# Antibody swaps against a DUF3240 family protein

The target is a DUF3240 family protein from Thiomicrorhabdus: MSLPQACVLRLSFKSELYDEMTDALLGFPHRRLSFWGTGIQMHHEQLQAITEQVSGYQRQSVIEVKTDLQEAEVLYRHLYEAVSGFDTCLIPILQPEWLMQKDLQ

The starting antibody Fv, numbered sequentially along each chain: VH: EVQLQQSGAELVRPGASVKLSCKASGYTSTIKLMHWVKQTPVHGLEWIGAIYLKSGYAVYNQKFKGKATLTADISSTTAYMELRSLTSEDSAVYFCISREAGKGIYYWGQGTTLTVSS VL: DIVMTQSPSSLAVSAGEKVTLSCKSSQSLVRDPFGRNRLAWYQQKPGLSPTLLIYWASNRHSGVPDRFTGSGSGTDFTLTITSVQAEDLAVYYCKQSFIPHTFGGGTKLEIK

A model of the two together, with the target as the first chain:
Amino acid sequence: MSLPQACVLRLSFKSELYDEMTDALLGFPHRRLSFWGTGIQMHHEQLQAITEQVSGYQRQSVIEVKTDLQEAEVLYRHLYEAVSGFDTCLIPILQPEWLMQKDLQ
Amino acid sequence: EVQLQQSGAELVRPGASVKLSCKASGYTSTIKLMHWVKQTPVHGLEWIGAIYLKSGYAVYNQKFKGKATLTADISSTTAYMELRSLTSEDSAVYFCISREAGKGIYYWGQGTTLTVSS
Amino acid sequence: DIVMTQSPSSLAVSAGEKVTLSCKSSQSLVRDPFGRNRLAWYQQKPGLSPTLLIYWASNRHSGVPDRFTGSGSGTDFTLTITSVQAEDLAVYYCKQSFIPHTFGGGTKLEIK
């Protein structure tokens, strides 16, 4: 089974880096990207700040970028050099025939 | 703390080119993107573009495409801006600015005055 | 491009008066899901580089006097100076920091 060309590049990072991430995405050399973001609470045991140690989570942000397999590698390399400290995964977009049919009745 | 040191004032003739520089010092390990800004009495402050110091990729304001070329030297943490085909419209003070990663604070260079005169 | 509109373009006041400067953006400047705005205020005294007063719309930069207050969110922002002093003679600029960065036209503050 081949992977679909369309995908979402998910970026998660400490919220203090939001400006750096959006700068890098807005500055992407090859085209204007479509992306969206949200805040999340990341729970784990190795929290550093007192407020995080009391609450049990770290403030993080997630940005997702609509892209394709070939572009995703180029985009990742750009982001890796532009932003310090983010996690990522690549989420394939499946569009089966029943979902792509505009006149499905 | 980061300091941005710009090259000195320039007096040049129309039609020539000039290359301005901006060197970062201090805690430069977090400086990844250097911006350039033009200031004139008529148009105020205008963003020219920015360059990623490591990759050398530059992003430009549409208005300055063809006028400005940004380059960088990561080993010295220095950004350059070349302005070509100079006219009196290019007479301005030019600033470089940069931000520490994870901070909302931008550092400004002292500015470089460019005078284009016959 | 996000258009930044400042008003008034200039004003003159007596020392000790309160002034309010307006900055409006053509699009929302909320930068993250937690509501921070990519809006800064700068002071430029004659012959000098701009210096930062306020970042993220309302955060006073270290060393900036308490009389300077930034407020607003989204598209409407205000810089307030509660007791203007002679040293506050300057042009004040707002800037949004989404690429491409854009500046307001500035407000010139004069002290009578």

All structures and binding effects here are computed predictions, not measurements.

1. Heavy-chain Lys103 (CDR-H3) grazes target Glu20, and light-chain Ser97 (CDR-L3) grazes target Asp23. Does heavy-chain K103Q + light-chain S97P increase, decrease or preserve predicted binding? It decreases it, so the starting design remains the template. The variant has no reliable placement on the target. Losing a positive charge near acidic residues may hurt, as may crowding from proline.

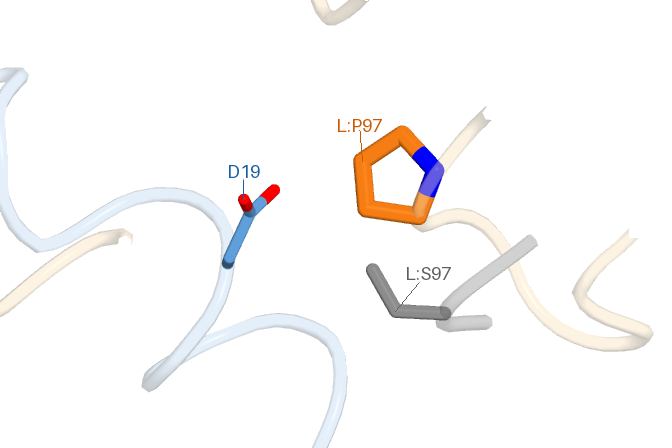
Light-chain S97P near target Asp19, with the old side chain gray, the new one orange and target residues blue. Each close-up shows one of several predicted models, with close polar atoms joined by dashes; some don't hold up in repeat predictions, and the text doesn't count them.

2. Heavy-chain Tyr52 (CDR-H2) hydrogen-bonds to the backbone of target Asp23 and Ala24 and rests against His78 and Ala82. Light-chain Arg31 (CDR-L1) contacts target Tyr18 and salt-bridges Asp19. Is heavy-chain Y52W + light-chain R31H likely to strengthen binding? Yes, likely, and this becomes the template. Trp52 covers target Asp23, Ala24, Gly27, His78 and Ala82, while His31 makes a backbone hydrogen bond with target Tyr18 and touches Thr22 and Phe35. Broader ring contact plausibly outweighs the lost polar bonds, though neither swap is isolated.

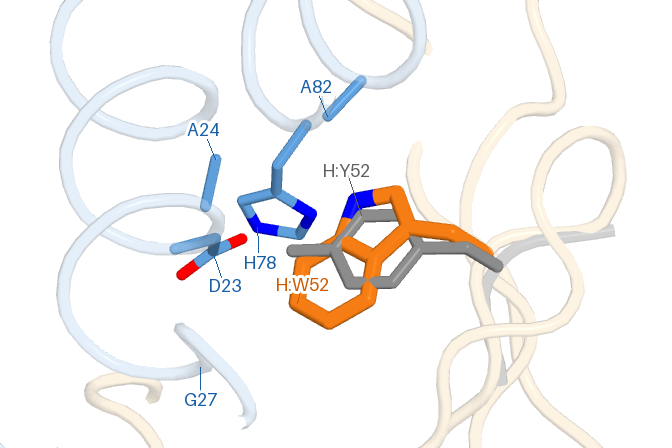
Heavy-chain Y52W with target Asp23, Ala24, Gly27, His78 and Ala82.

3. In CDR-L1, light-chain His31 meets target Tyr18, Thr22 and Phe35, and light-chain Pro33 lies against target Tyr18, Thr38 and Gly39. Would you keep or drop light-chain H31L + P33I? Drop it; predicted binding suffers greatly. No dependable complex emerges, perhaps because the loop needs proline's rigid ring to hold its shape.

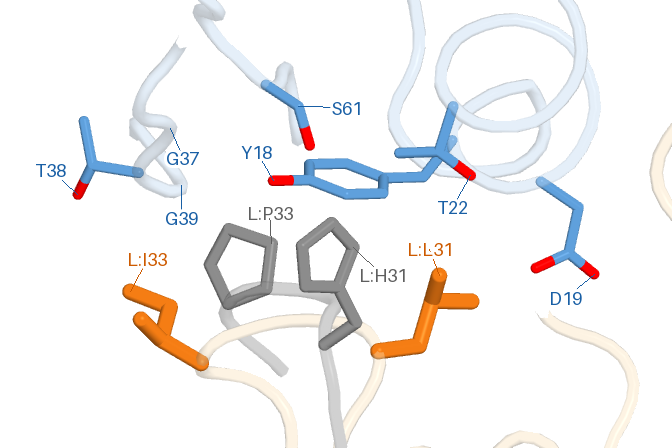
Light-chain H31L + P33I near target Tyr18, Thr22, Thr38 and Gly39.

4. Light-chain His31 retains those contacts, and nearby light-chain Phe34 touches target Ser15, Gly39 and Arg59. What would you anticipate from light-chain H31R + F34I? Essentially no change in predicted binding, so the template stays. Arg31 finds no lasting partner and Ile34 keeps only target Ser15. A new salt bridge from heavy-chain Lys54 to target Glu81 may offset the losses.

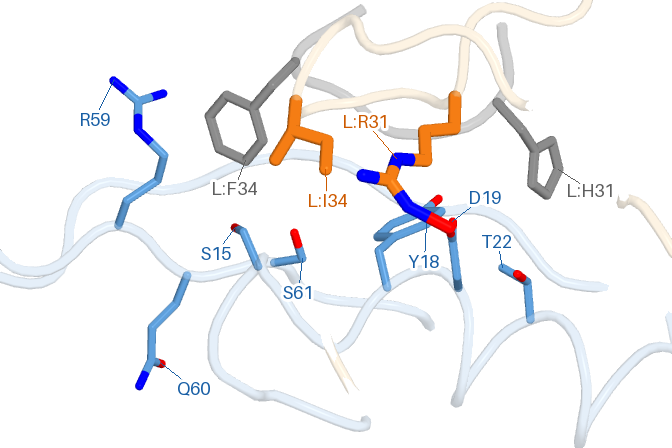
Light-chain H31R + F34I near target Ser15, Tyr18, Thr22 and Arg59.

5. Heavy-chain Ala101 (CDR-H3) skims target Glu20. Light-chain Arg38 (CDR-L1) salt-bridges target Asp19 and Asp23 and hydrogen-bonds to Thr22. Does the binder bind better with heavy-chain A101N + light-chain R38L? No, it is predicted to bind far worse, and its position becomes uncertain. Leucine cannot pair with the acidic helix, which makes R38L the likelier cause.

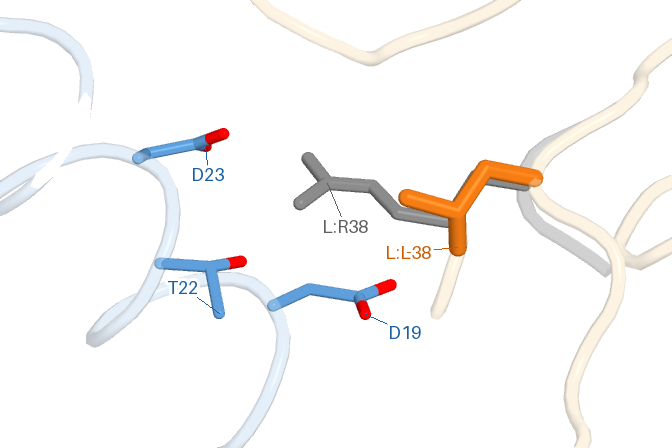
Light-chain R38L, overlaid on the template's pose, with target Asp19, Thr22 and Asp23.

6. Heavy-chain Gly102 (CDR-H3) hydrogen-bonds through its backbone to target Glu20, and light-chain Pro33 sits against target Tyr18, Thr38 and Gly39. What does heavy-chain G102N + light-chain P33Q do to predicted affinity? It lowers it. Gln33 bonds to the backbone of target Gly39 but leaves Tyr18 and Thr38. Asn102 touches target Glu16 instead of Glu20, which also loses its salt bridge to heavy-chain Arg99. Adding a side chain at 102 may disturb the loop's grip on Glu20.

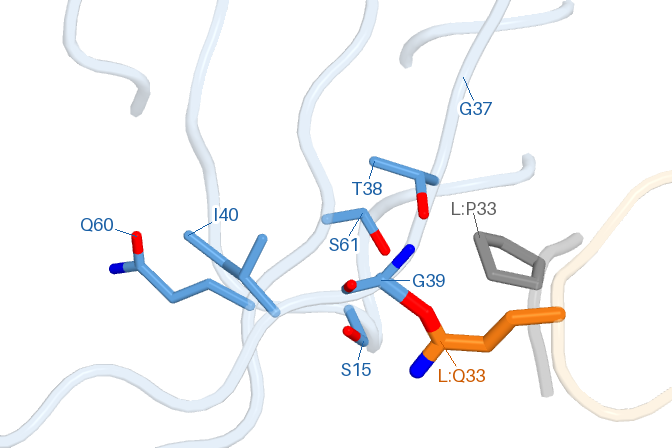
Light-chain P33Q near target Thr38, Gly39 and Ile40.

7. In CDR-H2, heavy-chain Ser55 brushes target Glu81, and heavy-chain Tyr57 leans on target Pro29 and His78. How would you classify binding with heavy-chain S55Y + Y57T? As decreased, by prediction. Tyr55 reaches target His78 and Glu81, but Thr57 keeps only Pro29, and heavy-chain Trp52 also loses His78. Bulk at 55 may displace its neighbors, or threonine may be too short.

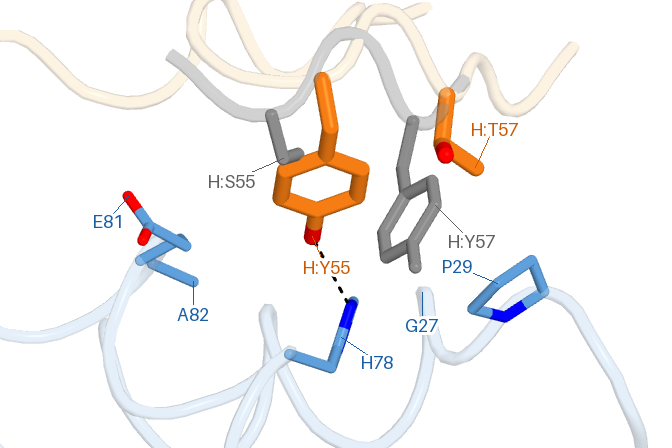
Heavy-chain S55Y + Y57T near target Pro29, His78 and Glu81.

8. Heavy-chain Lys32 (CDR-H1) hydrogen-bonds to target Ser84, while light-chain His101 (CDR-L3) has no consistent target partner. Is heavy-chain K32N + light-chain H101L likely to strengthen binding? Yes, likely, and both swaps join the template. Asn32 only skims target Glu20, Ala82 and Ser84, and Leu101 still has no steady partner, so their contacts do not explain the gain. The effect may be indirect: new hydrogen bonds link heavy-chain Tyr57 to target Gly27 and light-chain His31 to target Thr22, although other contacts fade.

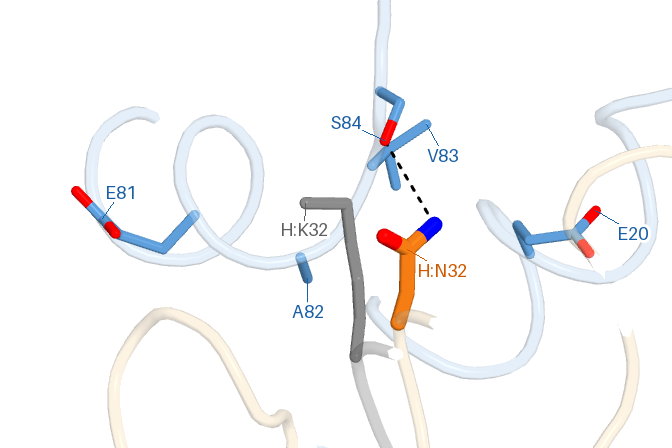
Heavy-chain K32N near target Glu20, Ala82 and Ser84.

9. Heavy-chain Ser55 now rests against target Glu81, and light-chain Pro33 still meets target Tyr18, Thr38 and Gly39. Would you keep or drop heavy-chain S55I + light-chain P33S? Drop it; modelled binding suffers badly. Ile55 still touches target Glu81, while Ser33 trades proline's contacts for a hydrogen bond to the backbone of target Gly39. As with glutamine, that bond seems a poor substitute for the ring, though isoleucine beside an acid may also cost something.

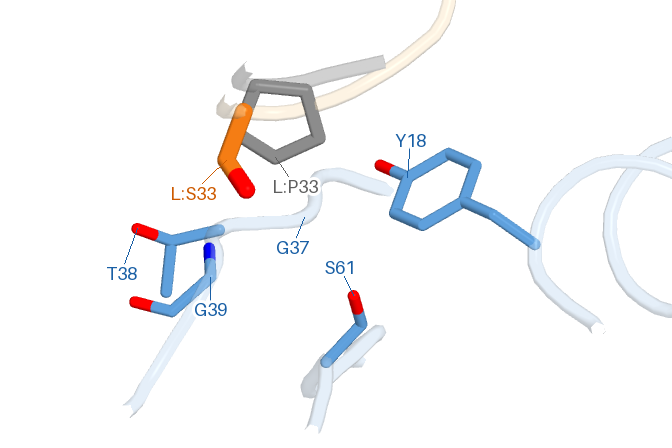
Light-chain P33S near target Tyr18, Thr38 and Gly39.

10. Light-chain Phe34 contacts target Ser15 and Gly39, and light-chain Ile99 (CDR-L3) lies against target Asp23. What would you anticipate from light-chain F34L + I99V? Essentially no change in predicted binding, and the template stands. Leu34 shifts to target Tyr18 and Val99 retains Asp23. Both sites appear to tolerate a somewhat smaller hydrophobic residue.

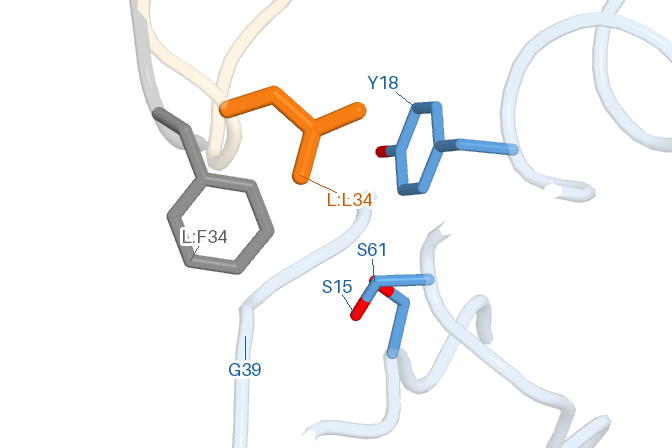
Light-chain F34L near target Ser15, Tyr18 and Gly39.

11. Light-chain Ser97 grazes target Asp23, and light-chain Ile99 touches it more firmly. Does the binder bind better with light-chain S97Y + I99V? No, the prediction is far worse. Both new residues make only glancing contact, and heavy-chain Trp52 loses target Asp23 and Ala24. Since I99V was tolerated in step 10, suspicion falls on Tyr97, whose bulk may unseat the binder.

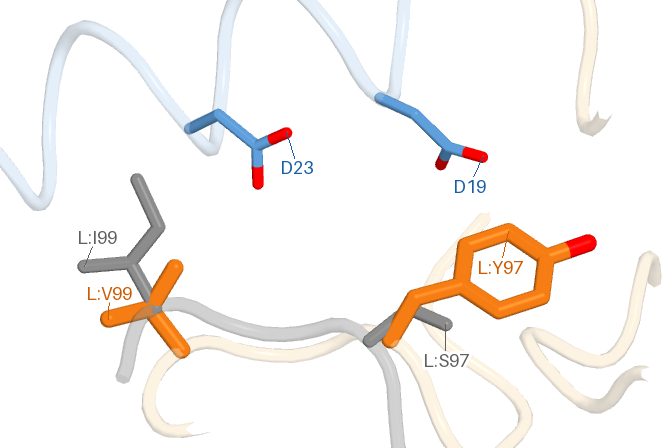
Light-chain S97Y + I99V with target Asp19 and Asp23.

12. Heavy-chain Gly102 has its backbone bond to target Glu20, and light-chain Phe34 touches target Ser15 and Gly39. What does heavy-chain G102S + light-chain F34N do to predicted affinity? It lowers it sharply, leaving no trustworthy binding geometry. Even serine may be too much at 102, or position 34 may need to stay hydrophobic.

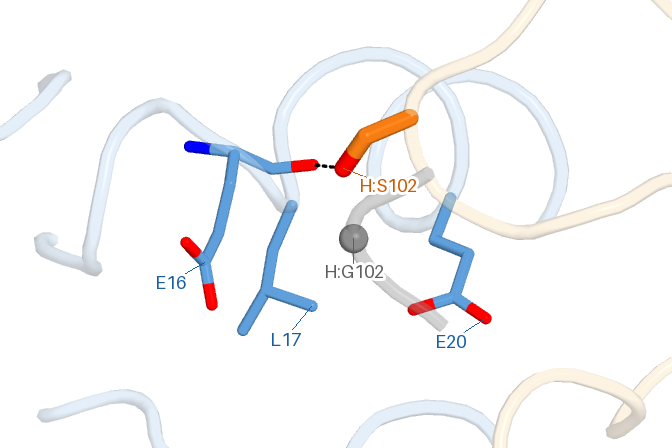
Heavy-chain G102S near target Glu16, Leu17 and Glu20.

13. In CDR-H3, heavy-chain Arg99 salt-bridges target Glu20 and Asp23, while heavy-chain Gly102 also bonds to Glu20. How would you classify binding with heavy-chain R99F + G102V? As greatly decreased in the prediction, with no settled arrangement of the complex. Phenylalanine cannot balance the two acids, and branched valine probably distorts the glycine site.

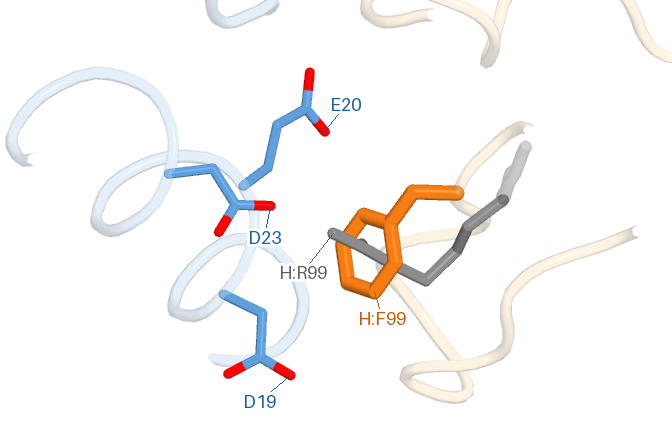
Heavy-chain R99F with target Asp19, Glu20 and Asp23.

14. Heavy-chain Leu33 (CDR-H1) and light-chain Ile99 both press against target Asp23. Is heavy-chain L33Q + light-chain I99R likely to strengthen binding? No, it probably weakens it severely, and the binder cannot be placed with confidence. Target Asp23 already pairs with two arginines, so a third may bring crowding and repulsion where compact hydrophobic residues fit.

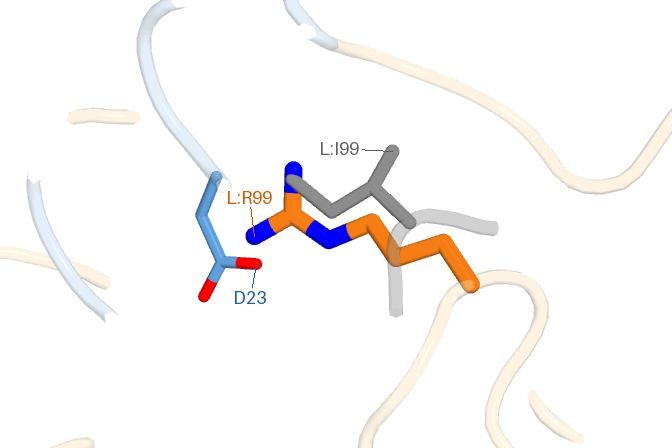
Light-chain I99R beside target Asp23.

15. Heavy-chain Tyr57 hydrogen-bonds to the backbone of target Gly27 and contacts Pro29 and His78. Light-chain Asp32 (CDR-L1) touches target Tyr18. Would you keep or drop heavy-chain Y57R + light-chain D32N? Keep it; predicted binding improves, and it becomes the template. Arg57 loses the hydrogen bond but, unlike threonine, still spans target Pro29 and His78. Asn32 retains target Tyr18, which light-chain Phe34 now also touches. Both swaps make the binder more positive, which plausibly suits this acidic surface.

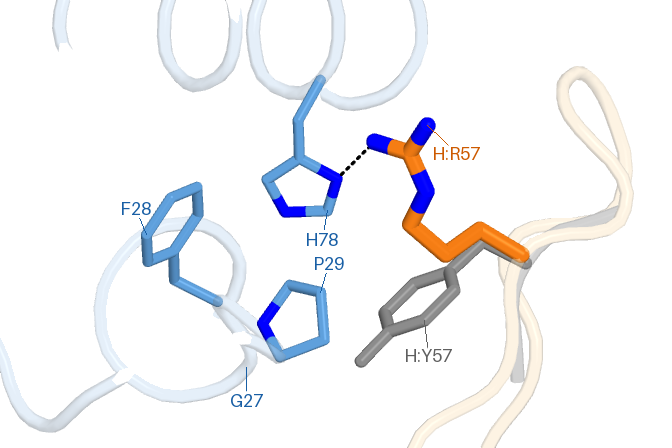
Heavy-chain Y57R with target Gly27, Phe28, Pro29 and His78.

The best design carries heavy-chain K32N + Y52W + Y57R and light-chain R31H + D32N + H101L. It is predicted to bind far better than the start, with a confidently modelled interface: VH: EVQLQQSGAELVRPGASVKLSCKASGYTSTINLMHWVKQTPVHGLEWIGAIWLKSGRAVYNQKFKGKATLTADISSTTAYMELRSLTSEDSAVYFCISREAGKGIYYWGQGTTLTVSS VL: DIVMTQSPSSLAVSAGEKVTLSCKSSQSLVHNPFGRNRLAWYQQKPGLSPTLLIYWASNRHSGVPDRFTGSGSGTDFTLTITSVQAEDLAVYYCKQSFIPLTFGGGTKLEIK

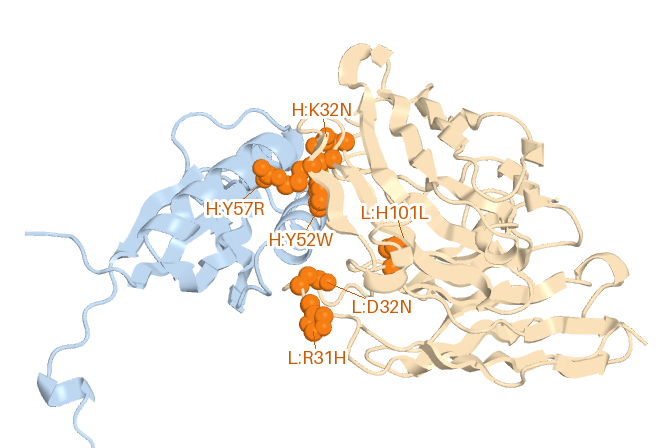
The final complex, with the target pale blue, the binder pale orange and side chains that differ from the start as orange spheres.

The predictions favor a binder that meets the target's acidic helix, at Asp19, Glu20 and Asp23, with well-placed positive charge. Light-chain Arg36 and Arg38 and heavy-chain Arg99 supply it, and heavy-chain Gly102 adds a backbone bond to target Glu20. Around target Asp23, they favor hydrophobic residues: heavy-chain Leu33 and isoleucine or valine at light-chain 99.

On one flank, they favor a broad ring at heavy-chain 52 across target Ala24, Gly27, His78 and Ala82, and a long side chain at heavy-chain 57 reaching target Pro29 and His78. Heavy-chain Asn32 bonds to the backbone of target Glu81 and Ala82 in the final model. On the other flank, they favor light-chain Pro33 against target Tyr18, Thr38 and Gly39, with a neutral residue before it and a hydrophobic one after.

They disfavor replacing heavy-chain Arg99 or Gly102, replacing light-chain Pro33 or Arg38, enlarging heavy-chain Ser55 or light-chain Ser97, and crowding target Asp23 with another arginine. Because every step pairs two swaps, these preferences for single positions remain inferences.